User: The target sequence is MGAAPVLHEDLTPRPNTLYGAAKLAGEHIVAQASVHGAGVIALRLSSLYGPGQNAGSVLPFFIERARAGQAIEVMAGGARTQDFLHVDDAAEVMVDAAASTATGVYNLGSGNATSMLELARTIAGLPRWNVAVVDRGGQESAPSVVLDLGKARRDWDHRQRISLAEGLKHYHDVLLEREP
The starting minibinder is MIEEINEILKKVSIKGANITAEEIDDGEFEFTIKRHPADDEDAIDIDDEEDRKIVAEELAEALKELLKNS

In silico complex, binder last:
Amino acid sequence: MGAAPVLHEDLTPRPNTLYGAAKLAGEHIVAQASVHGAGVIALRLSSLYGPGQNAGSVLPFFIERARAGQAIEVMAGGARTQDFLHVDDAAEVMVDAAASTATGVYNLGSGNATSMLELARTIAGLPRWNVAVVDRGGQESAPSVVLDLGKARRDWDHRQRISLAEGLKHYHDVLLEREP
Amino acid sequence: MIEEINEILKKVSIKGANITAEEIDDGEFEFTIKRHPADDEDAIDIDDEEDRKIVAEELAEALKELLKNS
């Protein structure tokens, strides 16, 4: 029984017990397959985003606030960070992974730690989403997430090609075309 | 509707590989690529730029559908 921590790329989930248990179980399955040479790659993505996204997470939630003409509110100075990965960049590296001979678990992401304040200001800087950004103070609601992307960079030259600013501008332009 | 997204992913399948998705939390997904390594010519030839581009575009559209349906 190997607690083969090679599964962990230095990020241990600490949220709700259900989420943590499901994630750990998936990592054990992939690690066992990799040890036995099953040719399995498991991809652990950072926060995916792209046009048309459901408003269930912070990025589309901020966008919906701005679209409604309402100030975007951040907590605790907006200091916590997330890594936001554009769907086009994710698709590119997933093709590279599928074409490779690699096995095991890989983190995928943009490589940038974007604060909630930076995210909010980037959204609020777009022409049709020009709203105030307000710090509501309070307490951090979730930890910052940091991914080590070294494996994917070495094995597949994984790197961000679409900046958050570019991806959000495209998101903005797509929504404008659908709602003249 | 992870099952609906996996049907879409199956149609985007890369020769010699299957991609499936599993939702591990609200809006968070883990993707598994199972390769058929008995035949290296089944791997996508990354030097074939047109095939690569077509698959990447189809996959990006599948990812957008996944994000739209939560």
Where do they meet?

Advisor: The target is an NAD-dependent epimerase/dehydratase domain-containing protein from Magnetospirillum sp. LM-5. The binder's second strand pairs with the target strand around Ile41 and Leu43, while its second helix lies along the target helix from Val87 to Ala99. All structures and binding effects here are computed, not measured. Mutated positions are the binder's, and the residues they touch are the target's.

User: What does I33A+V55I+L67M do?

Advisor: Ile33 pairs its backbone with Ile41 and rests against Leu43, Ala97 and Ala98. Val55 touches Val95, and Leu67 meets Leu48, Tyr49, Gln53 and Asn54. This candidate ranks far worse than the start. Ile55 and Met67 keep those contacts, with Met67 adding Val87, but Ala33 retains only the backbone bond. Lost nonpolar packing there is the likeliest cause.

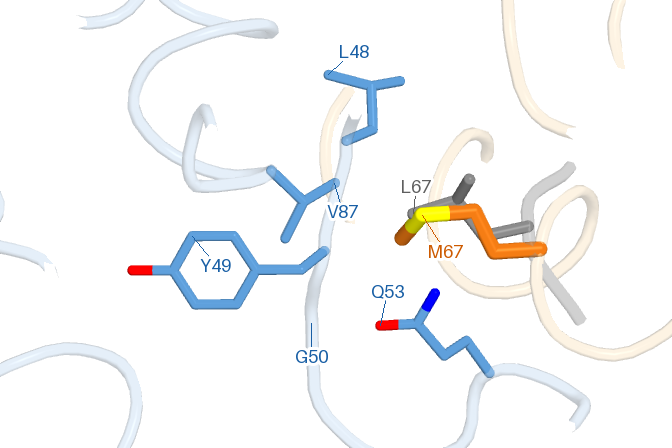
L67M near target Leu48, Tyr49, Gln53 and Val87, with the old side chain gray, the new one orange and the target blue. The close-ups each come from a single predicted structure, whose polar contacts are dashed; only those that persist from model to model count as bonds in the text.

User: And T32V+R52K+K68A?

Advisor: Thr32 grazes Val40 and Ile41, and Lys68 grazes Gly52 through Asn54. Arg52 forms salt bridges with Glu92 and Asp96 and touches Val95. The calculation favors this candidate, making it the best design so far. Lys52 keeps Asp96 and Val95 but releases Glu92, while the other two positions remain peripheral. Valine may stabilize the binder's strand, though no mutation can be credited separately.

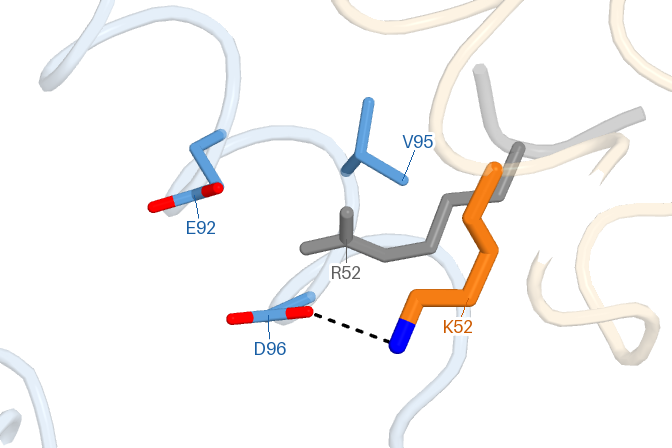
R52K beside target Glu92, Val95 and Asp96.

User: What about D25E+I33Y on that design?

Advisor: Asp25 has no lasting contact, and Ile33 sits against Leu43, Ala97 and Ala98. Predicted binding is reduced. Glu25 stays clear of the target. Tyr33 keeps those contacts and adds packing against Ile41, but the binder shifts, suggesting that the ring is too bulky here.

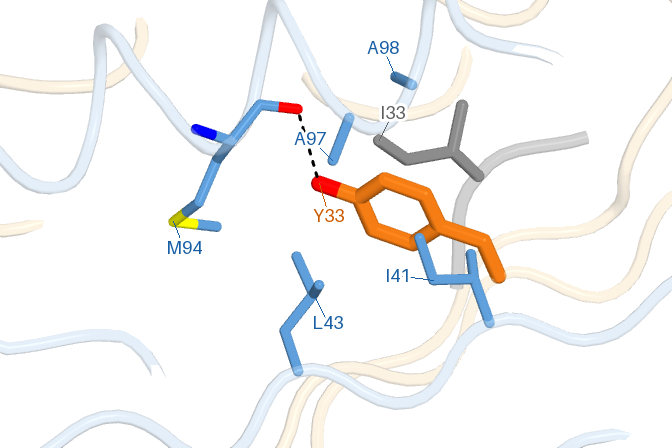
I33Y among target Ile41, Leu43, Met94, Ala97 and Ala98.

User: How does I24L+A56I fare?

Advisor: Ile24 brushes Arg44, and Ala56 touches Glu92. The pair ranks better and becomes the best design so far. Leu24 still only brushes Arg44, whereas Ile56 spans Ala91, Glu92 and Val95. The larger nonpolar side chain plausibly fills space between the helices, although Leu24 may contribute too.

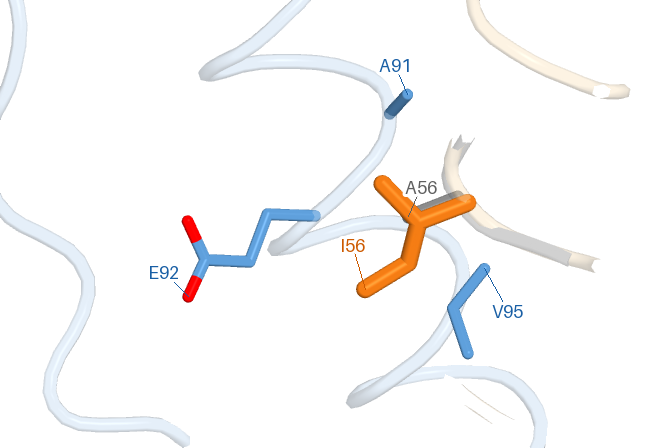
A56I facing target Ala91, Glu92 and Val95.

User: What happens with I8F+K52R+K64E?

Advisor: Ile8 makes no steady contact, Lys52 meets Val95 and Asp96, and Lys64 lies against Val87. These mutations are expected to hurt. Phe8 remains off the interface, and Arg52 regains the Glu92 salt bridge but loses Val95. Glu64 adds Pro51 while bringing its negative charge near Asp88, a possible source of repulsion.

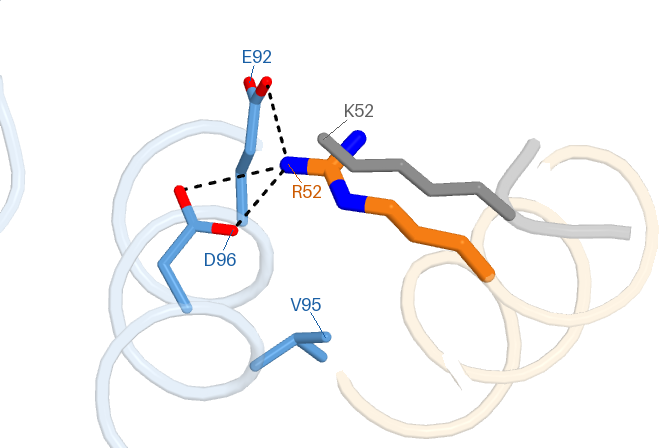
K52R beside target Glu92, Val95 and Asp96.

User: And D26N+V32T?

Advisor: Asp26, in a loop, has no stable contact, while Val32 skims Val40, Ile41 and Ala42. The candidate ranks worse. Asn26 reaches Tyr19, Thr32 skims only Val40 and Ile41, and binder Leu63 loses Leu48. Threonine is shaped like valine but more polar, which may suit this strand less well.

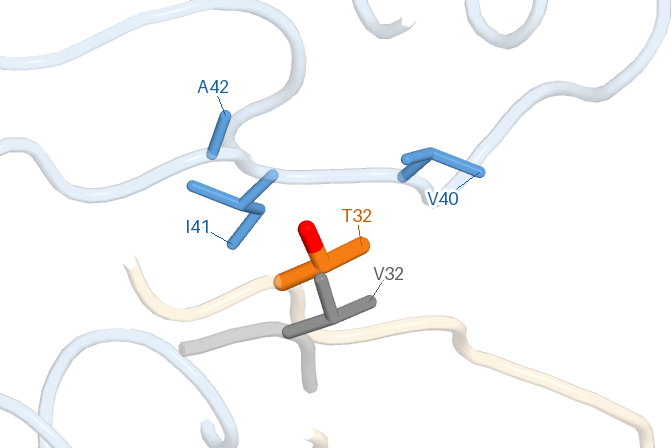
V32T alongside target Val40, Ile41 and Ala42.

User: What does I46L+I56Y+A68Q change?

Advisor: Ile46 touches Ala99, Ile56 covers Ala91, Glu92 and Val95, and Ala68 lies lightly against Gly52 through Asn54. The calculation disfavors the combination. Leu46 adds Ala98, and Gln68 gains a backbone hydrogen bond to Asn54. Tyr56, however, trades Val95 for Asp88, and binder Leu63 loses Leu48. The ring may fit between the helices less well than isoleucine.

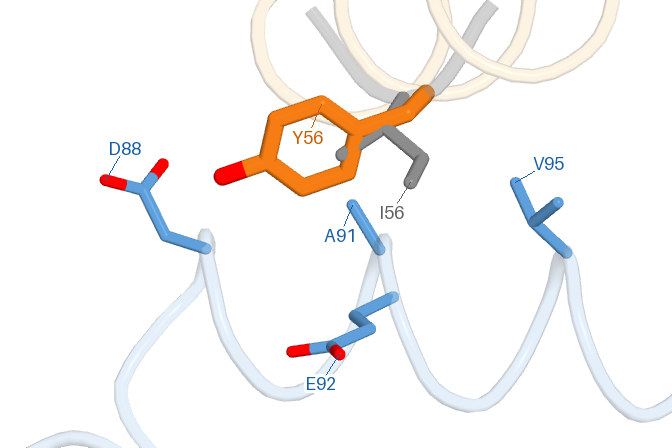
I56Y near target Asp88, Ala91, Glu92 and Val95.

User: How about I33P+I44R+L59S?

Advisor: Ile33 supplies strand pairing and nonpolar packing, Ile44 has no steady partner, and Leu59 rests on Ala91 and Met94. This ranks far worse, and the prediction finds no reliable bound arrangement, so new contacts cannot be described. Proline lacks the backbone NH used in strand pairing, and serine is small and polar for leucine's spot. Either could disrupt the interface or the fold.

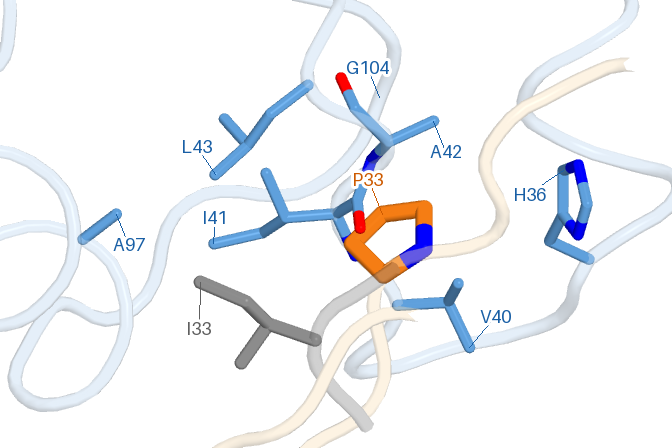
I33P laid onto the earlier design's pose, near target Val40, Ile41, Ala42, Leu43 and Ala97.

User: What about V32T+I33V?

Advisor: Val32 lightly touches Val40 through Ala42, while Ile33 pairs with Ile41 and contacts Leu43, Ala97 and Ala98. The calculation disfavors this pair. Thr32 loses Ala42, and Val33 keeps the backbone bond but exchanges Ala97 for packing against Ile41. The shorter side chain may fill the site less fully. Binder Glu30 also approaches target Glu27, a like charge.

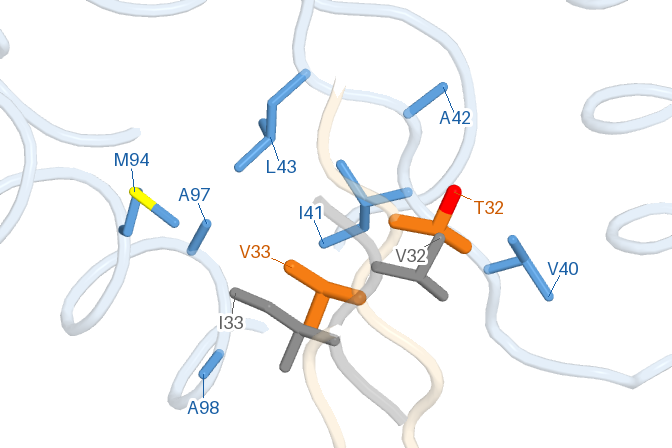
I33V and V32T against target Val40 through Leu43, Met94, Ala97 and Ala98.

User: And D26N+I33V?

Advisor: Asp26 has no regular partner, and Ile33 reaches Leu43, Ala97 and Ala98. Predicted binding is reduced. Asn26 only grazes Ala22, and Val33 again loses Ala97. That fits a preference for isoleucine's extra carbon, without excluding a cost from Asn26.

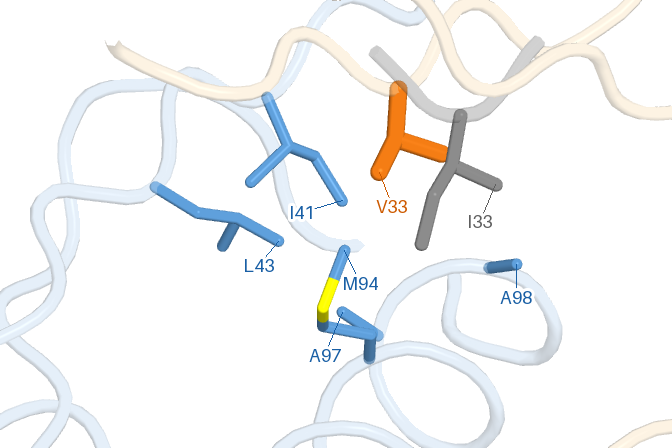
I33V among target Ile41, Leu43, Met94, Ala97 and Ala98.

User: What does F31Y+R35F do?

Advisor: Phe31 pairs with Leu43 and nestles against it, Leu45 and Met94. Arg35 pairs with Gly39 and hydrogen-bonds to the backbones of Ser100 and Ala102. The candidate ranks far worse. The binder shifts, Tyr31 has no lasting contact, Phe35 lands on Met94 and Ala98, and binder Ile33 loses its bond to Ile41. Removing arginine's hydrogen-bond donors or putting a hydroxyl into a nonpolar patch could each unsettle the strand.

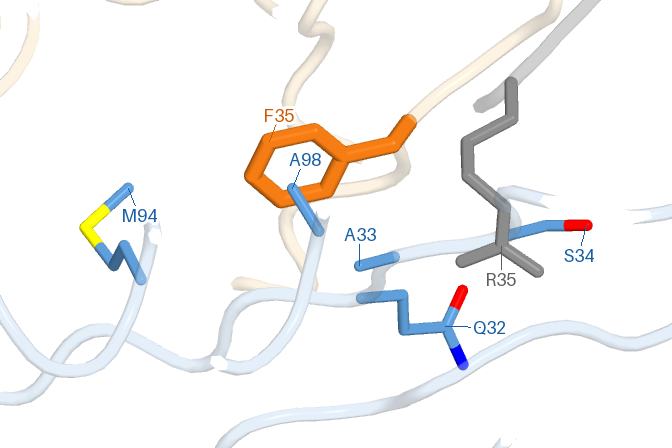
R35F near target Gln32, Ala33, Ser34, Met94 and Ala98, with the old binder laid onto the new pose.

User: How does K34R+K64L+A68E compare?

Advisor: Lys34 brushes Gly39 and Val40, Lys64 touches Val87, and Ala68 skims Gly52 through Asn54. Predicted binding is essentially unchanged, so the mutations are not kept. Arg34 settles against Val40, Leu64 moves to Gly50 and Pro51, and Glu68 forms a salt bridge with Arg178. These contacts may be too exposed to add much, or their effects may cancel.

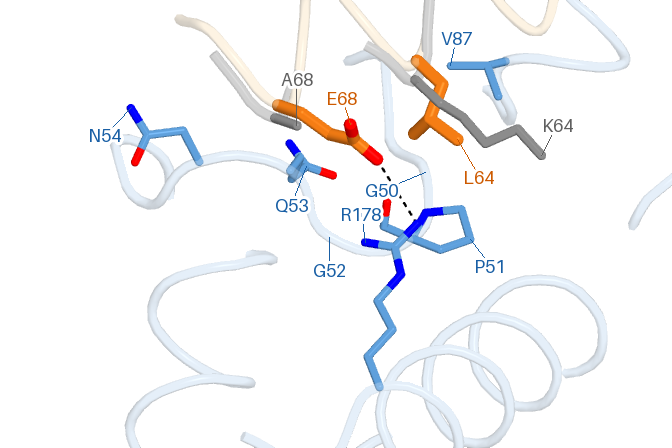
A68E and K64L near target Gly50 through Asn54, Val87 and Arg178.

User: And I19E+A68G?

Advisor: Ile19, in the first strand, just reaches Met94, and Ala68 grazes Gly52 through Asn54. The pair is expected to hurt badly. Glu19 has no steady contact, Gly68 grazes the same loop, and the binder shifts. Such light contacts do not explain so large an effect. A charge at 19 or a flexible glycine in the helix may destabilize the binder itself.

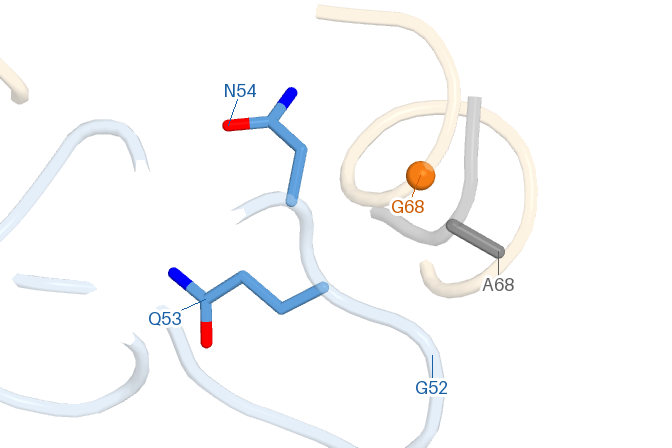
A68G beside target Gly52, Gln53 and Asn54.

User: What about G27N+V32T?

Advisor: Gly27 has no consistent contact, and Val32 skims Val40 through Ala42. This ranks worse. Asn27 gains nothing, and Thr32 loses the faint Ala42 contact, which explains little. Every return to threonine has ranked worse, hinting that valine is preferred, but always alongside another mutation.

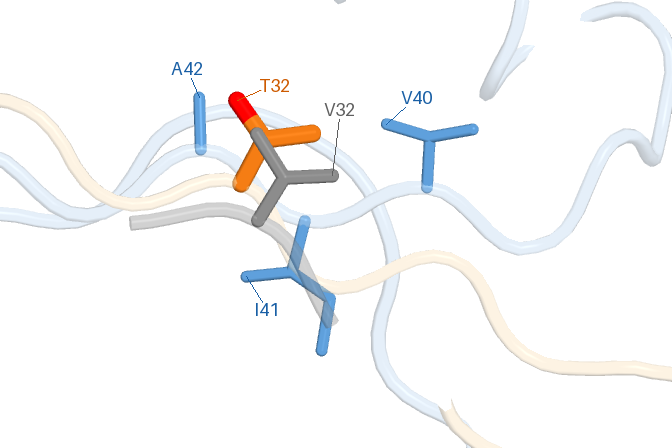
V32T next to target Val40, Ile41 and Ala42.

User: What happens with I46Y+S70Q?

Advisor: Ile46 touches Ala99, and the terminal Ser70 brushes Asn54. The candidate ranks about the same, leaving the best design so far in place. Tyr46 switches to Val95, Gln70 gains a backbone hydrogen bond to Asn54, and binder Ile44 now pairs with Ala99. These flexible regions seem able to rearrange with little net effect.

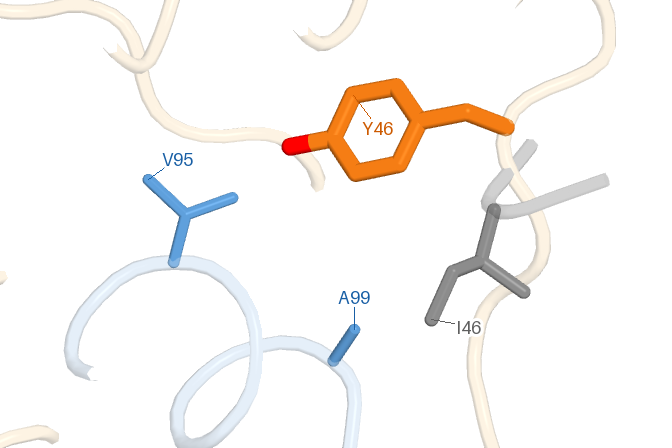
I46Y near target Val95 and Ala99.

User: And F31Y+I33V+L63I?

Advisor: Phe31 contacts Leu43, Leu45 and Met94, Ile33 contacts Leu43, Ala97 and Ala98, and Leu63 contacts Leu48, Val87 and Ala91. The calculation strongly disfavors this candidate. Tyr31 trades Leu43 packing for Leu48, Val33 keeps its partners, and Ile63 exchanges Leu48 for Ala90 and Met94. Strand pairing survives, so the contacts hardly explain the drop. A buried hydroxyl and a poorer nonpolar fit may add up.

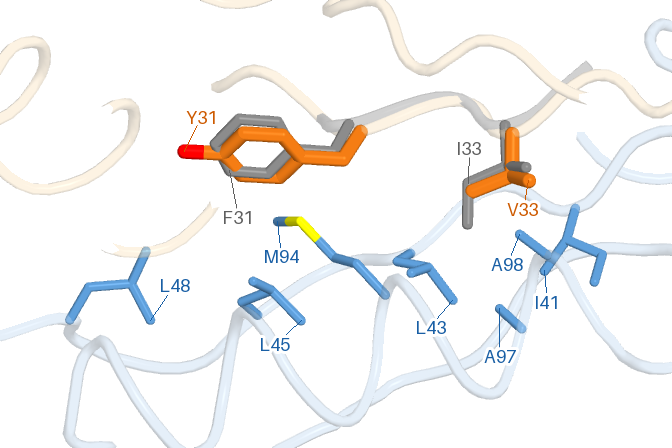
I33V and F31Y among target Ile41, Leu43, Leu45, Leu48, Met94, Ala97 and Ala98.

User: Which design comes out best overall?

Advisor: The one carrying T32V+R52K+K68A and I24L+A56I. It ranks better than the start and has a confidently predicted interface.
Its sequence is MIEEINEILKKVSIKGANITAEELDDGEFEFVIKRHPADDEDAIDIDDEEDKKIVIEELAEALKELLANS

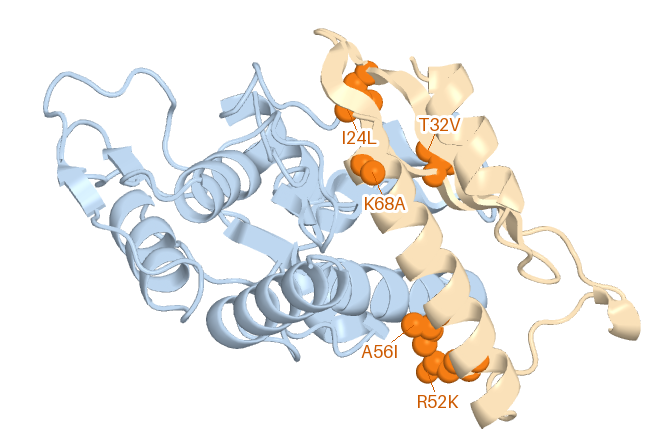
The final complex, with the target pale blue, the binder pale orange and side chains that differ from the start as orange spheres.

User: What does this target want from a binder?

Advisor: The predictions favor a strand whose Phe31, Ile33 and Arg35 pair with target Leu43, Ile41 and Gly39. They favor phenylalanine at 31 against Leu45 and Met94, isoleucine at 33 against Ala97 and Ala98, and arginine at 35 bonding to the loop at Ser100 and Ala102. Valine appears preferable at 32.

On the binder's helix, they favor nonpolar Val55, Ile56, Leu59, Leu63 and Leu67, covering the target from Val95 and Ala91 to Val87 and Leu48, with Lys52 meeting target Asp96. Extra contacts at binder positions 34, 46, 64, 68 and 70 bring no clear predicted gain.

The disfavored candidates suggest avoiding smaller, bulkier or proline residues at 33, tyrosine at 31 or 56, serine at 59, and negative charge at 19 or near target Asp88. Because mutations always come in groups, each of these preferences is an inference.